# Shaping an antibody against a Lar family protein

The starting design is an antibody Fv modelled against a Lar family restriction alleviation protein from Achromobacter. Its heavy-chain loops cover the target's strands and neighbouring loops, with the light chain alongside.

Target: MTMKLKPCPECGCPDEAYVDSNRHAEASWITCGYCDHQIQAKVDEETLTERWNALDRSNMPAFDPDA

Starting design: VH: QVQLVQSGAEVKKPGSSVKVSCKASGGTLRGFVIGWVRQAPGQGLEWVGSVIRRKGTTNYARKFQGRVTITADKSSNIAYMELTSLRFEDTAVYYCARILKRKGLDSDNRVIYRLDVWGQGTTVTVSS VL: QSALTQPPSASGSPGQSVTISCTGTYNDIGGYNSVSWYQQHAGKVPKLMIFEVNFHASGVPDRFSGSKSGNTASLTVSGLQAEDEADYYCSSLDDSTGTFVFGGGTKLTVL

The two are predicted to dock like this:
């Protein structure tokens, strides 16, 4: 099951975040393809996706595709 | 799932120019790096260059410097590669690819790049 | 001549293991973890298999593994299957030029 990633909390980009993982390190990354903000942890991709989606977005800027 | 769809095959004369397009479907290319790789008949993969769509910043292989222009249209989800002063040896399949980037594992501060989604390729034939 | 050196061919029987080497310099392999591997079946587009030395791209089975030692990166294909017959290319970012380079490719034959 693939959970949709919420907008990047740093730049507000709605649809360019992506997930990758390393089987040897048992770790995952989520990276915003627009502004390069990333998180990483020694958890699987689904768990890290839940964490990304739980990040505080109360101060998230309006997305500016021209910035 | 993002897919990259390229423009159709081209037959060009020596000394002319070609402009190949690469359009994303099923997603956007707003911030991603777009790279171009070519493959001459029976030969290996060869880097041409890239553009960072958000910044307009380009990086061209030395071999193509001065003859290639790689651009991205902010409004249309399309990237372009234009190669001028065509020669017979420019006959190749030209691929576009999405380049993913992030900081690498273990603090080397190096950005890790990889070409994760490839277009179907555009055959360019230079013939007189 | 390519900046990264690969053997032009490799072969193995079904079920065996084959290792493909990719040799460069400190600036593209030895000092950095930038190596990727691409598979290309005849007449098809390249497919990313391995990046950052040993990270698997999505959907790539564990029988493909990557490593490096010094200025040589390696792709090992274990449990060879007929569909592994393809050309394999290594690639890296050359720190001295800031551009990507590819190896010359290795044609893997499954006997």
């Amino acid at each position: 099951m693939t959970m949709k990633l919420k907008p990047c909390p740093e730049c507000g980009c709605p649809d360019e975040a992506y997930v990758d993982s390393n089987r040897h390190a048992e770790a995952s990354w989520i990276t915003c393809g627009y502004c390069d903000h990333q998180i990483q942890a020694k958890v699987d991709e689904e768990t890290l996706t839940e964490r990304w989606n739980a990040l505080d977005r109360s101060n998230m800027p309006a997305f500016d595709p021209d910035a | 799932q993002v897919q990259l769809v390229q423009s159709g095959a081209e037959v060009k004369k020596p000394g002319s120019s070609v402009k190949v397009s690469c359009k994303a479907s099923g997603g956007t290319l707003r911030g991603f790096v777009i790279g171009w790789v070519r493959q001459a008949p029976g030969q290996g993969l060869e880097w041409v260059g890239s553009v960072i769509r958000r910044k307009g910043t380009t990086n061209y292989a030395r071999k193509f410097q001065g003859r290639v222009t790689i651009t991205a249209d902010k409004s249309s989800n399309i990237a372009y590669m234009e190669l001028t002063s065509l020669r017979f040896e420019d006959t190749a399949v030209y691929y576009c690819a999405r380049i993913l980037k992030r900081k690498g594992l273990d603090s080397d501060n190096r950005v890790i790049y990889r070409l994760d989604v490839w277009g179907q390729g555009t055959t360019v034939t230079v013939s007189s | 001549q390519s900046a990264l050196t690969q053997p032009p061919s490799a072969s193995g029987s079904p079920g065996q293991s084959v290792t493909i080497s990719c040799t460069g310099t400190y600036n593209d392999i030895g000092g950095y973890n930038s190596v990727s591997w691409y598979q290309q079946h005849a007449g098809k587009v390249p497919k990313l298999m391995i990046f950052e030395v040993n990270f698997h791209a999505s959907g790539v089975p564990d029988r493909f593994s990557g490593s490096k030692s010094g200025n040589t990166a390696s792709l090992t294909v274990s449990g060879l299957q007929a569909e592994d017959e393809a050309d394999y290319y290594c690639s890296s970012l050359d720190d001295s030029t800031g551009t990507f380079v590819f190896g010359g490719g290795t044609k893997l034959t499954v006997l």

Numbering is sequential along each chain and follows no antibody scheme. Heavy-chain CDR-H1 meets target D15 and E16, while CDR-H3 pairs positive charges with target D20 and D36. The light chain lies along target D20 to H24. All structures and binding outcomes here are computational estimates, and none has been measured.

## 1. Heavy-chain F32D and K101D

What is the expected outcome of heavy-chain F32D with K101D? Probably greatly diminished binding. Heavy-chain F32 originally rests against target E16, Y18 and G33, and heavy-chain K101 forms a salt bridge with target D36. The mutant cannot be placed reliably, plausibly because this acidic surface repels the added negative charges. The start remains the running best.

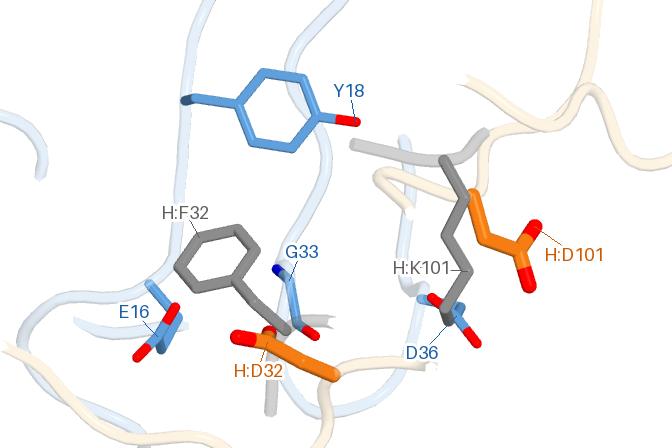
Heavy-chain F32D and K101D, old side chains gray and new orange, with target E16, Y18, G33 and D36 in blue. Dashes in these pictures mark polar contacts in a single prediction; the text goes by what most predictions agree on, which may be fewer bonds.

## 2. Heavy-chain G31A and R102K

How does heavy-chain G31A with R102K rate? Neutral, most likely. Alanine keeps the backbone hydrogen bond to target E16. Lysine still touches target W29 but loses T31 and the D20 salt bridge. Contacts gained elsewhere may offset the losses. Neither mutation is kept.

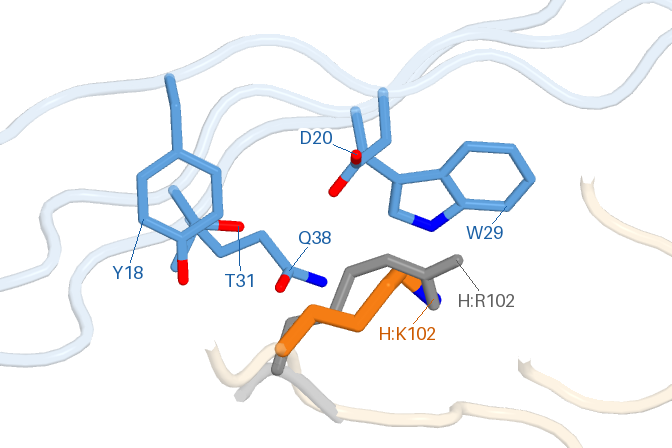
Heavy-chain R102K with target D20, W29 and T31.

## 3. Light-chain F51K

Is the light-chain F51K design a weaker or stronger partner? Weaker, the prediction says, and it is set aside. This framework phenylalanine lies against target D20, and with lysine the model finds no dependable placement. A positive charge near an aspartate evidently need not make up for a lost ring.

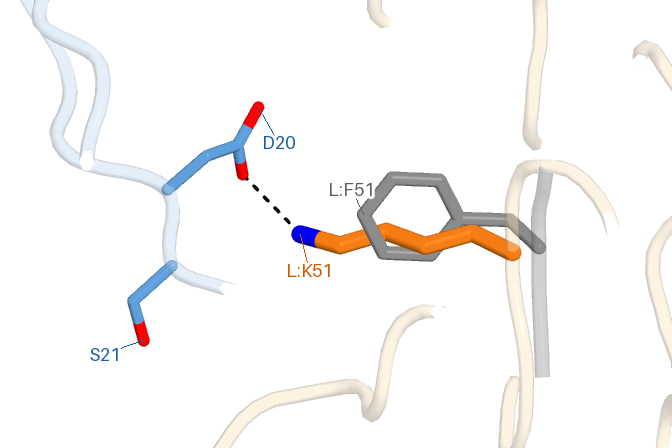
Light-chain F51K with target D20 and S21.

## 4. Heavy-chain I112V

Which direction does predicted binding move with heavy-chain I112V? Upward, making this the running best. Valine is one carbon smaller, and neither residue makes lasting contact with the target from this CDR-H3 position. The contacts do not explain the gain.

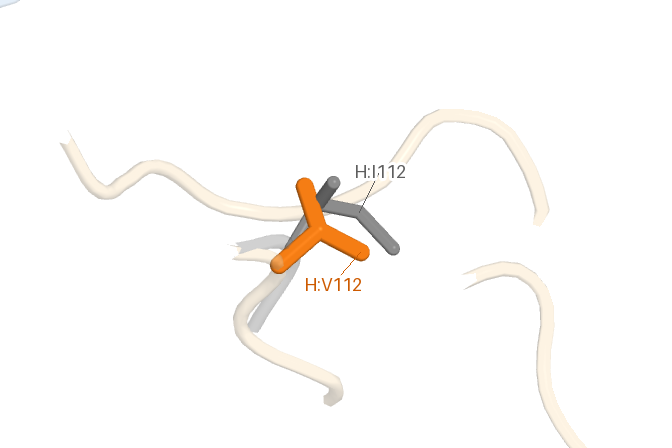
Heavy-chain I112V, with no target residue near enough to draw.

## 5. Heavy-chain R54I and R102S, light-chain N54D

How would heavy-chain R54I and R102S with light-chain N54D change engagement? They are predicted to weaken it greatly and are dropped. Beforehand, heavy-chain R54 hydrogen-bonds to the target's Y34 backbone, heavy-chain R102 pairs with target D20, and light-chain N54 hydrogen-bonds to target N22. Afterwards, the binder's placement is uncertain. Shifting toward negative charge probably suits this target poorly, though no single mutation can be blamed.

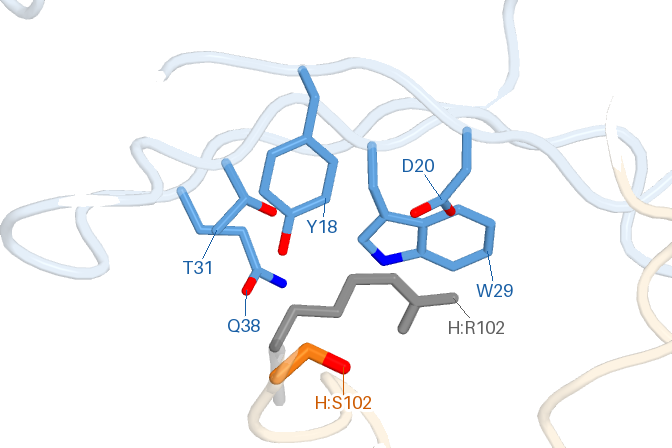
Heavy-chain R102S, laid onto the earlier design's pose, with target D20, W29 and T31.

## 6. Heavy-chain R30F, light-chain F55A

What should we expect from heavy-chain R30F with light-chain F55A? Probably improved binding, and both join the running best. Heavy-chain F30 gives up the salt bridge to target D15, keeps contact with E16, Y34 and F63, and reaches P65. A ring may suit that largely nonpolar patch.

Light-chain A55 loses target S21 and W29 but retains N22. New hydrogen bonds link the heavy-chain K103 backbone to target W29, and light-chain E52 to target N22. Either mutation could carry the gain.

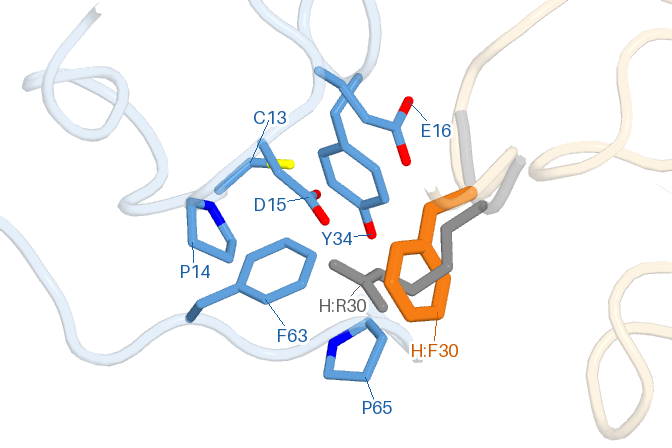
Heavy-chain R30F with target D15, E16, Y34, F63 and P65.

## 7. Heavy-chain R114F

How should we rate heavy-chain R114F? Harmful, most likely, so arginine stays. Its salt bridge with target D20 gives way to a glancing contact, suggesting that bulk cannot replace charge here.

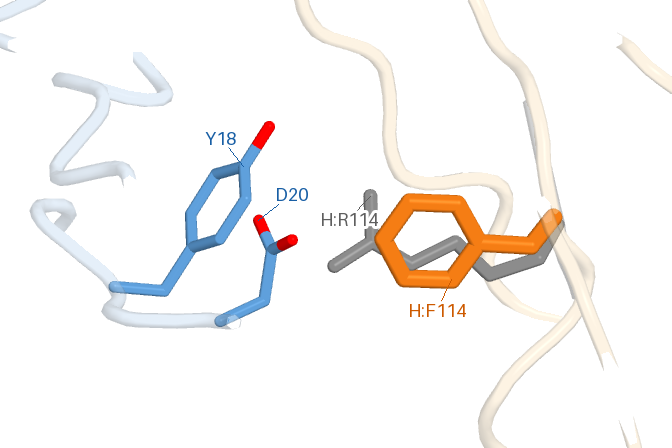
Heavy-chain R114F with target Y18 and D20.

## 8. Heavy-chain F30R and K103P

Do heavy-chain F30R and K103P make a weaker or stronger partner? Much weaker, as modelled, and neither is kept. Arginine regains the target D15 salt bridge but loses P65. Heavy-chain K103 makes backbone hydrogen bonds to target W29 and Q38, whereas proline only grazes target T31 and Q38.

Proline lacks an amide hydrogen and restricts the backbone, so it may distort CDR-H3. That would fit heavy-chain R102 also losing target D20, although proline is not tested alone.

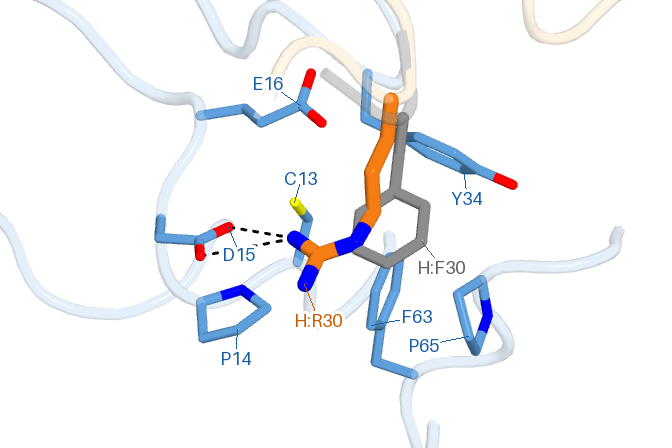
Heavy-chain F30R with target D15, Y34, F63 and P65.

## 9. Light-chain F51L

Where does binding move with light-chain F51L? Downward, by prediction, so phenylalanine remains. Leucine scarcely reaches target D20, and light-chain E52 loses its hydrogen bond to target N22, though light-chain H56 gains one to target R23. Together with the lysine result, this suggests the broad, flat ring fits better.

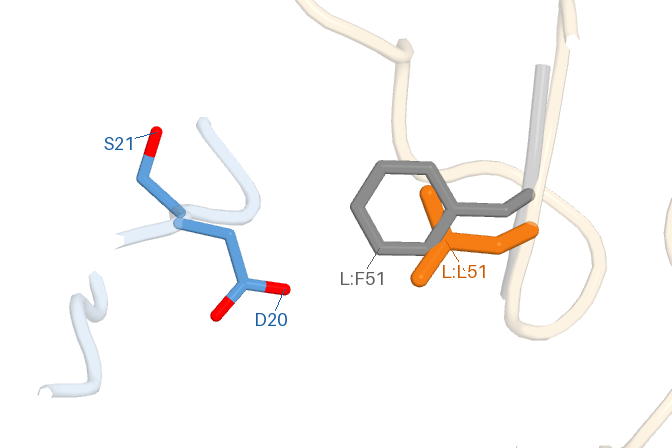
Light-chain F51L with target D20 and S21.

## 10. Heavy-chain I52E, light-chain H56L and L93Y

What would heavy-chain I52E with light-chain H56L and L93Y do to engagement? They are predicted to strengthen it, and all three enter the running best. The contacts leave this unexplained. Light-chain position 56 only brushes target R23 before and after, and light-chain position 93 has no consistent target contact. At heavy-chain position 52, a previously unengaged site now places negative charge near target D36, which is ordinarily unfavourable.

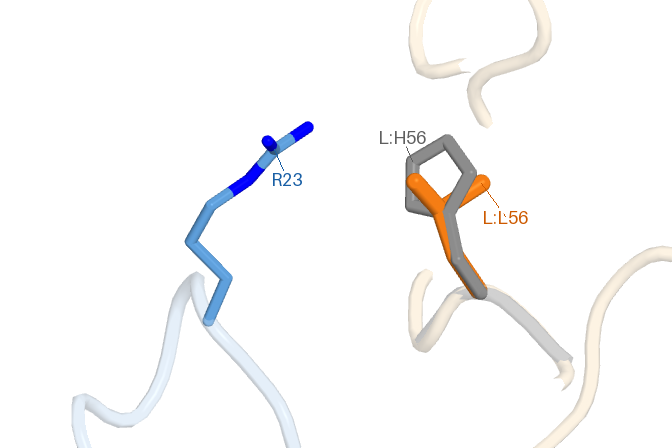
Light-chain H56L with target R23.

## 11. Heavy-chain F30R and L100Q

What outcome is expected from heavy-chain F30R with L100Q? Probably diminished binding, leaving the running best unchanged. Arginine forms salt bridges with target D15 and E16 but loses P65, and the heavy-chain L29 backbone loses its bond to target E16. Glutamine, like leucine, touches target Y18. Both mutations make nonpolar side chains polar, and either may be responsible.

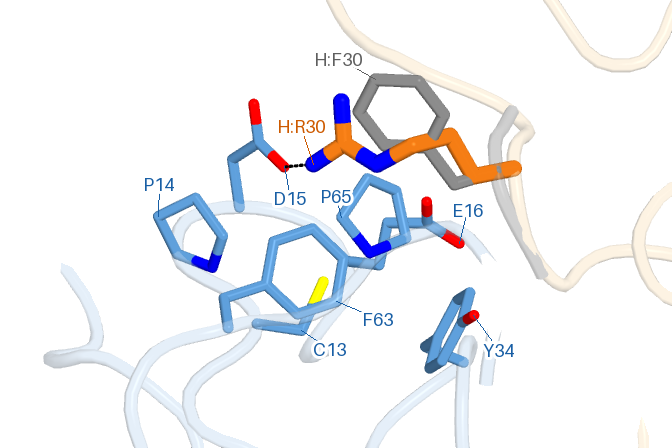
Heavy-chain F30R with target D15, E16, Y34, F63 and P65.

## 12. Heavy-chain L100H

How does heavy-chain L100H rate as a modification? Harmful, most likely, and it is discarded. Histidine still meets target Y18, but heavy-chain F32 loses target E16 and Y18, and heavy-chain T28 loses its hydrogen bond to target E16. Leucine may help seat the neighbouring CDR-H1 loop.

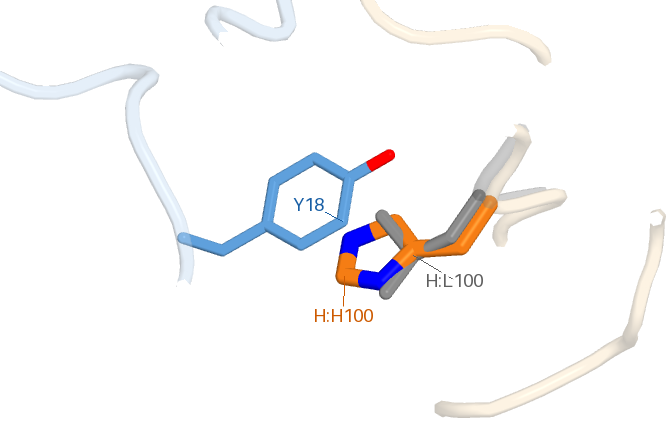
Heavy-chain L100H with target Y18.

## 13. Heavy-chain R114V

Is the heavy-chain R114V design a weaker or stronger partner? Far weaker, according to the model, so it is not kept. The salt bridge to target D20 disappears, and valine finds no stable replacement contact. Heavy-chain F32 also loses target G33, and light-chain E52 its bond to target N22. Valine appears to lack both the charge and the reach needed.

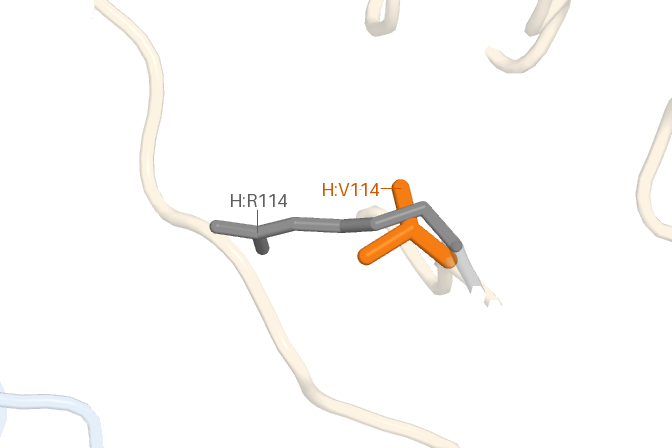
Heavy-chain R114V, with the old binder laid onto the new pose and no target residue near enough to draw.

## 14. Heavy-chain R54V, light-chain A55Y

Which way does predicted binding move with heavy-chain R54V and light-chain A55Y? Sharply downward, and both are dropped. Valine still touches target Y34 but loses the hydrogen bond to its backbone. Tyrosine keeps target N22 and adds W29, while heavy-chain R102 loses its packing against target D20. The missing bond or crowding by the larger ring could each contribute.

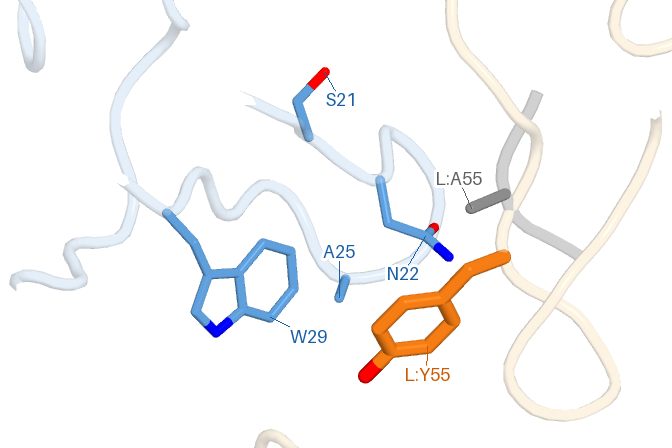
Light-chain A55Y with target S21, N22, A25 and W29.

## 15. Heavy-chain F32L and L100I, light-chain F51Y

How would heavy-chain F32L and L100I with light-chain F51Y change engagement? They are expected to weaken it, and the running best stands. Tyrosine adds a hydrogen bond to target D20, and isoleucine keeps target Y18. However, heavy-chain L32 merely skims target E16 and loses Y18 and G33. That lost packing may outweigh the new bond, but the mutations are not separated.

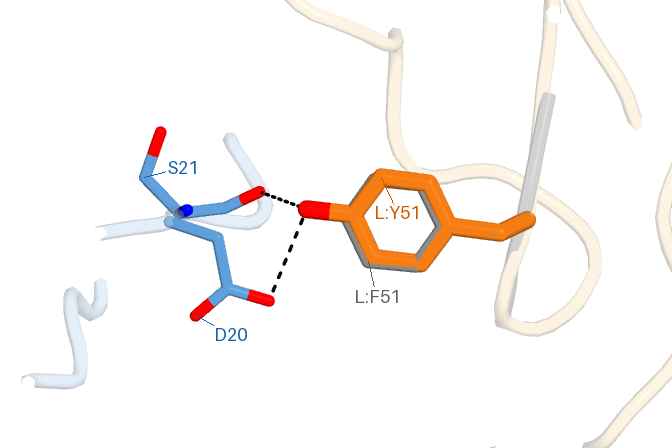
Light-chain F51Y with target D20 and S21.

## What this target wants

Design 10 is the overall best, with far better predicted binding than the start and a confidently modelled interface. It carries heavy-chain R30F, I52E and I112V, and light-chain F55A, H56L and L93Y.

Final design: VH: QVQLVQSGAEVKKPGSSVKVSCKASGGTLFGFVIGWVRQAPGQGLEWVGSVERRKGTTNYARKFQGRVTITADKSSNIAYMELTSLRFEDTAVYYCARILKRKGLDSDNRVVYRLDVWGQGTTVTVSS VL: QSALTQPPSASGSPGQSVTISCTGTYNDIGGYNSVSWYQQHAGKVPKLMIFEVNALASGVPDRFSGSKSGNTASLTVSGLQAEDEADYYCSSYDDSTGTFVFGGGTKLTVL

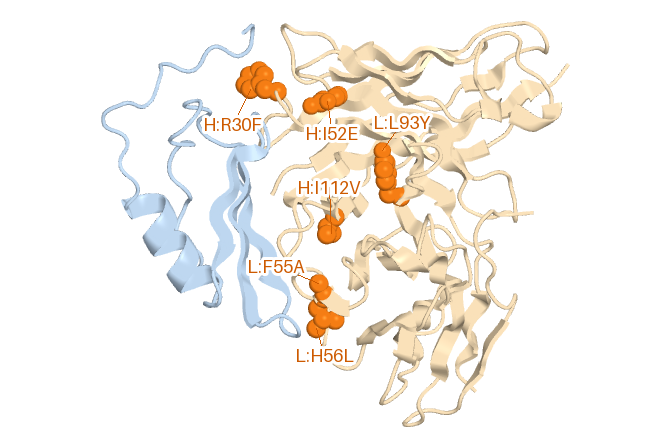
The final complex, target pale blue and binder pale orange, with side chains that differ from the start as orange spheres.

The predictions favor positive CDR-H3 side chains facing the target's aspartates. The clearest case is heavy-chain R114 at target D20. Heavy-chain K101 and R102 also form salt bridges, though R102K is tolerated alongside G31A.

They also favor well-fitted nonpolar side chains: light-chain F51 against target D20 and heavy-chain L100 against target Y18. Evidence from combined mutations supports rings at heavy-chain positions 30 and 32, a small residue at light-chain position 55, heavy-chain R54 bonding to target Y34, and a backbone able to hydrogen-bond at heavy-chain position 103.

The predictions argue against uncharged replacements for heavy-chain R114, polar replacements for heavy-chain L100, and removing the light-chain F51 ring. Less directly, they disfavor proline at heavy-chain position 103 and paired aspartates at heavy-chain positions 32 and 101. An extra salt bridge or hydrogen bond does not ensure better predicted binding when packing is lost along the way.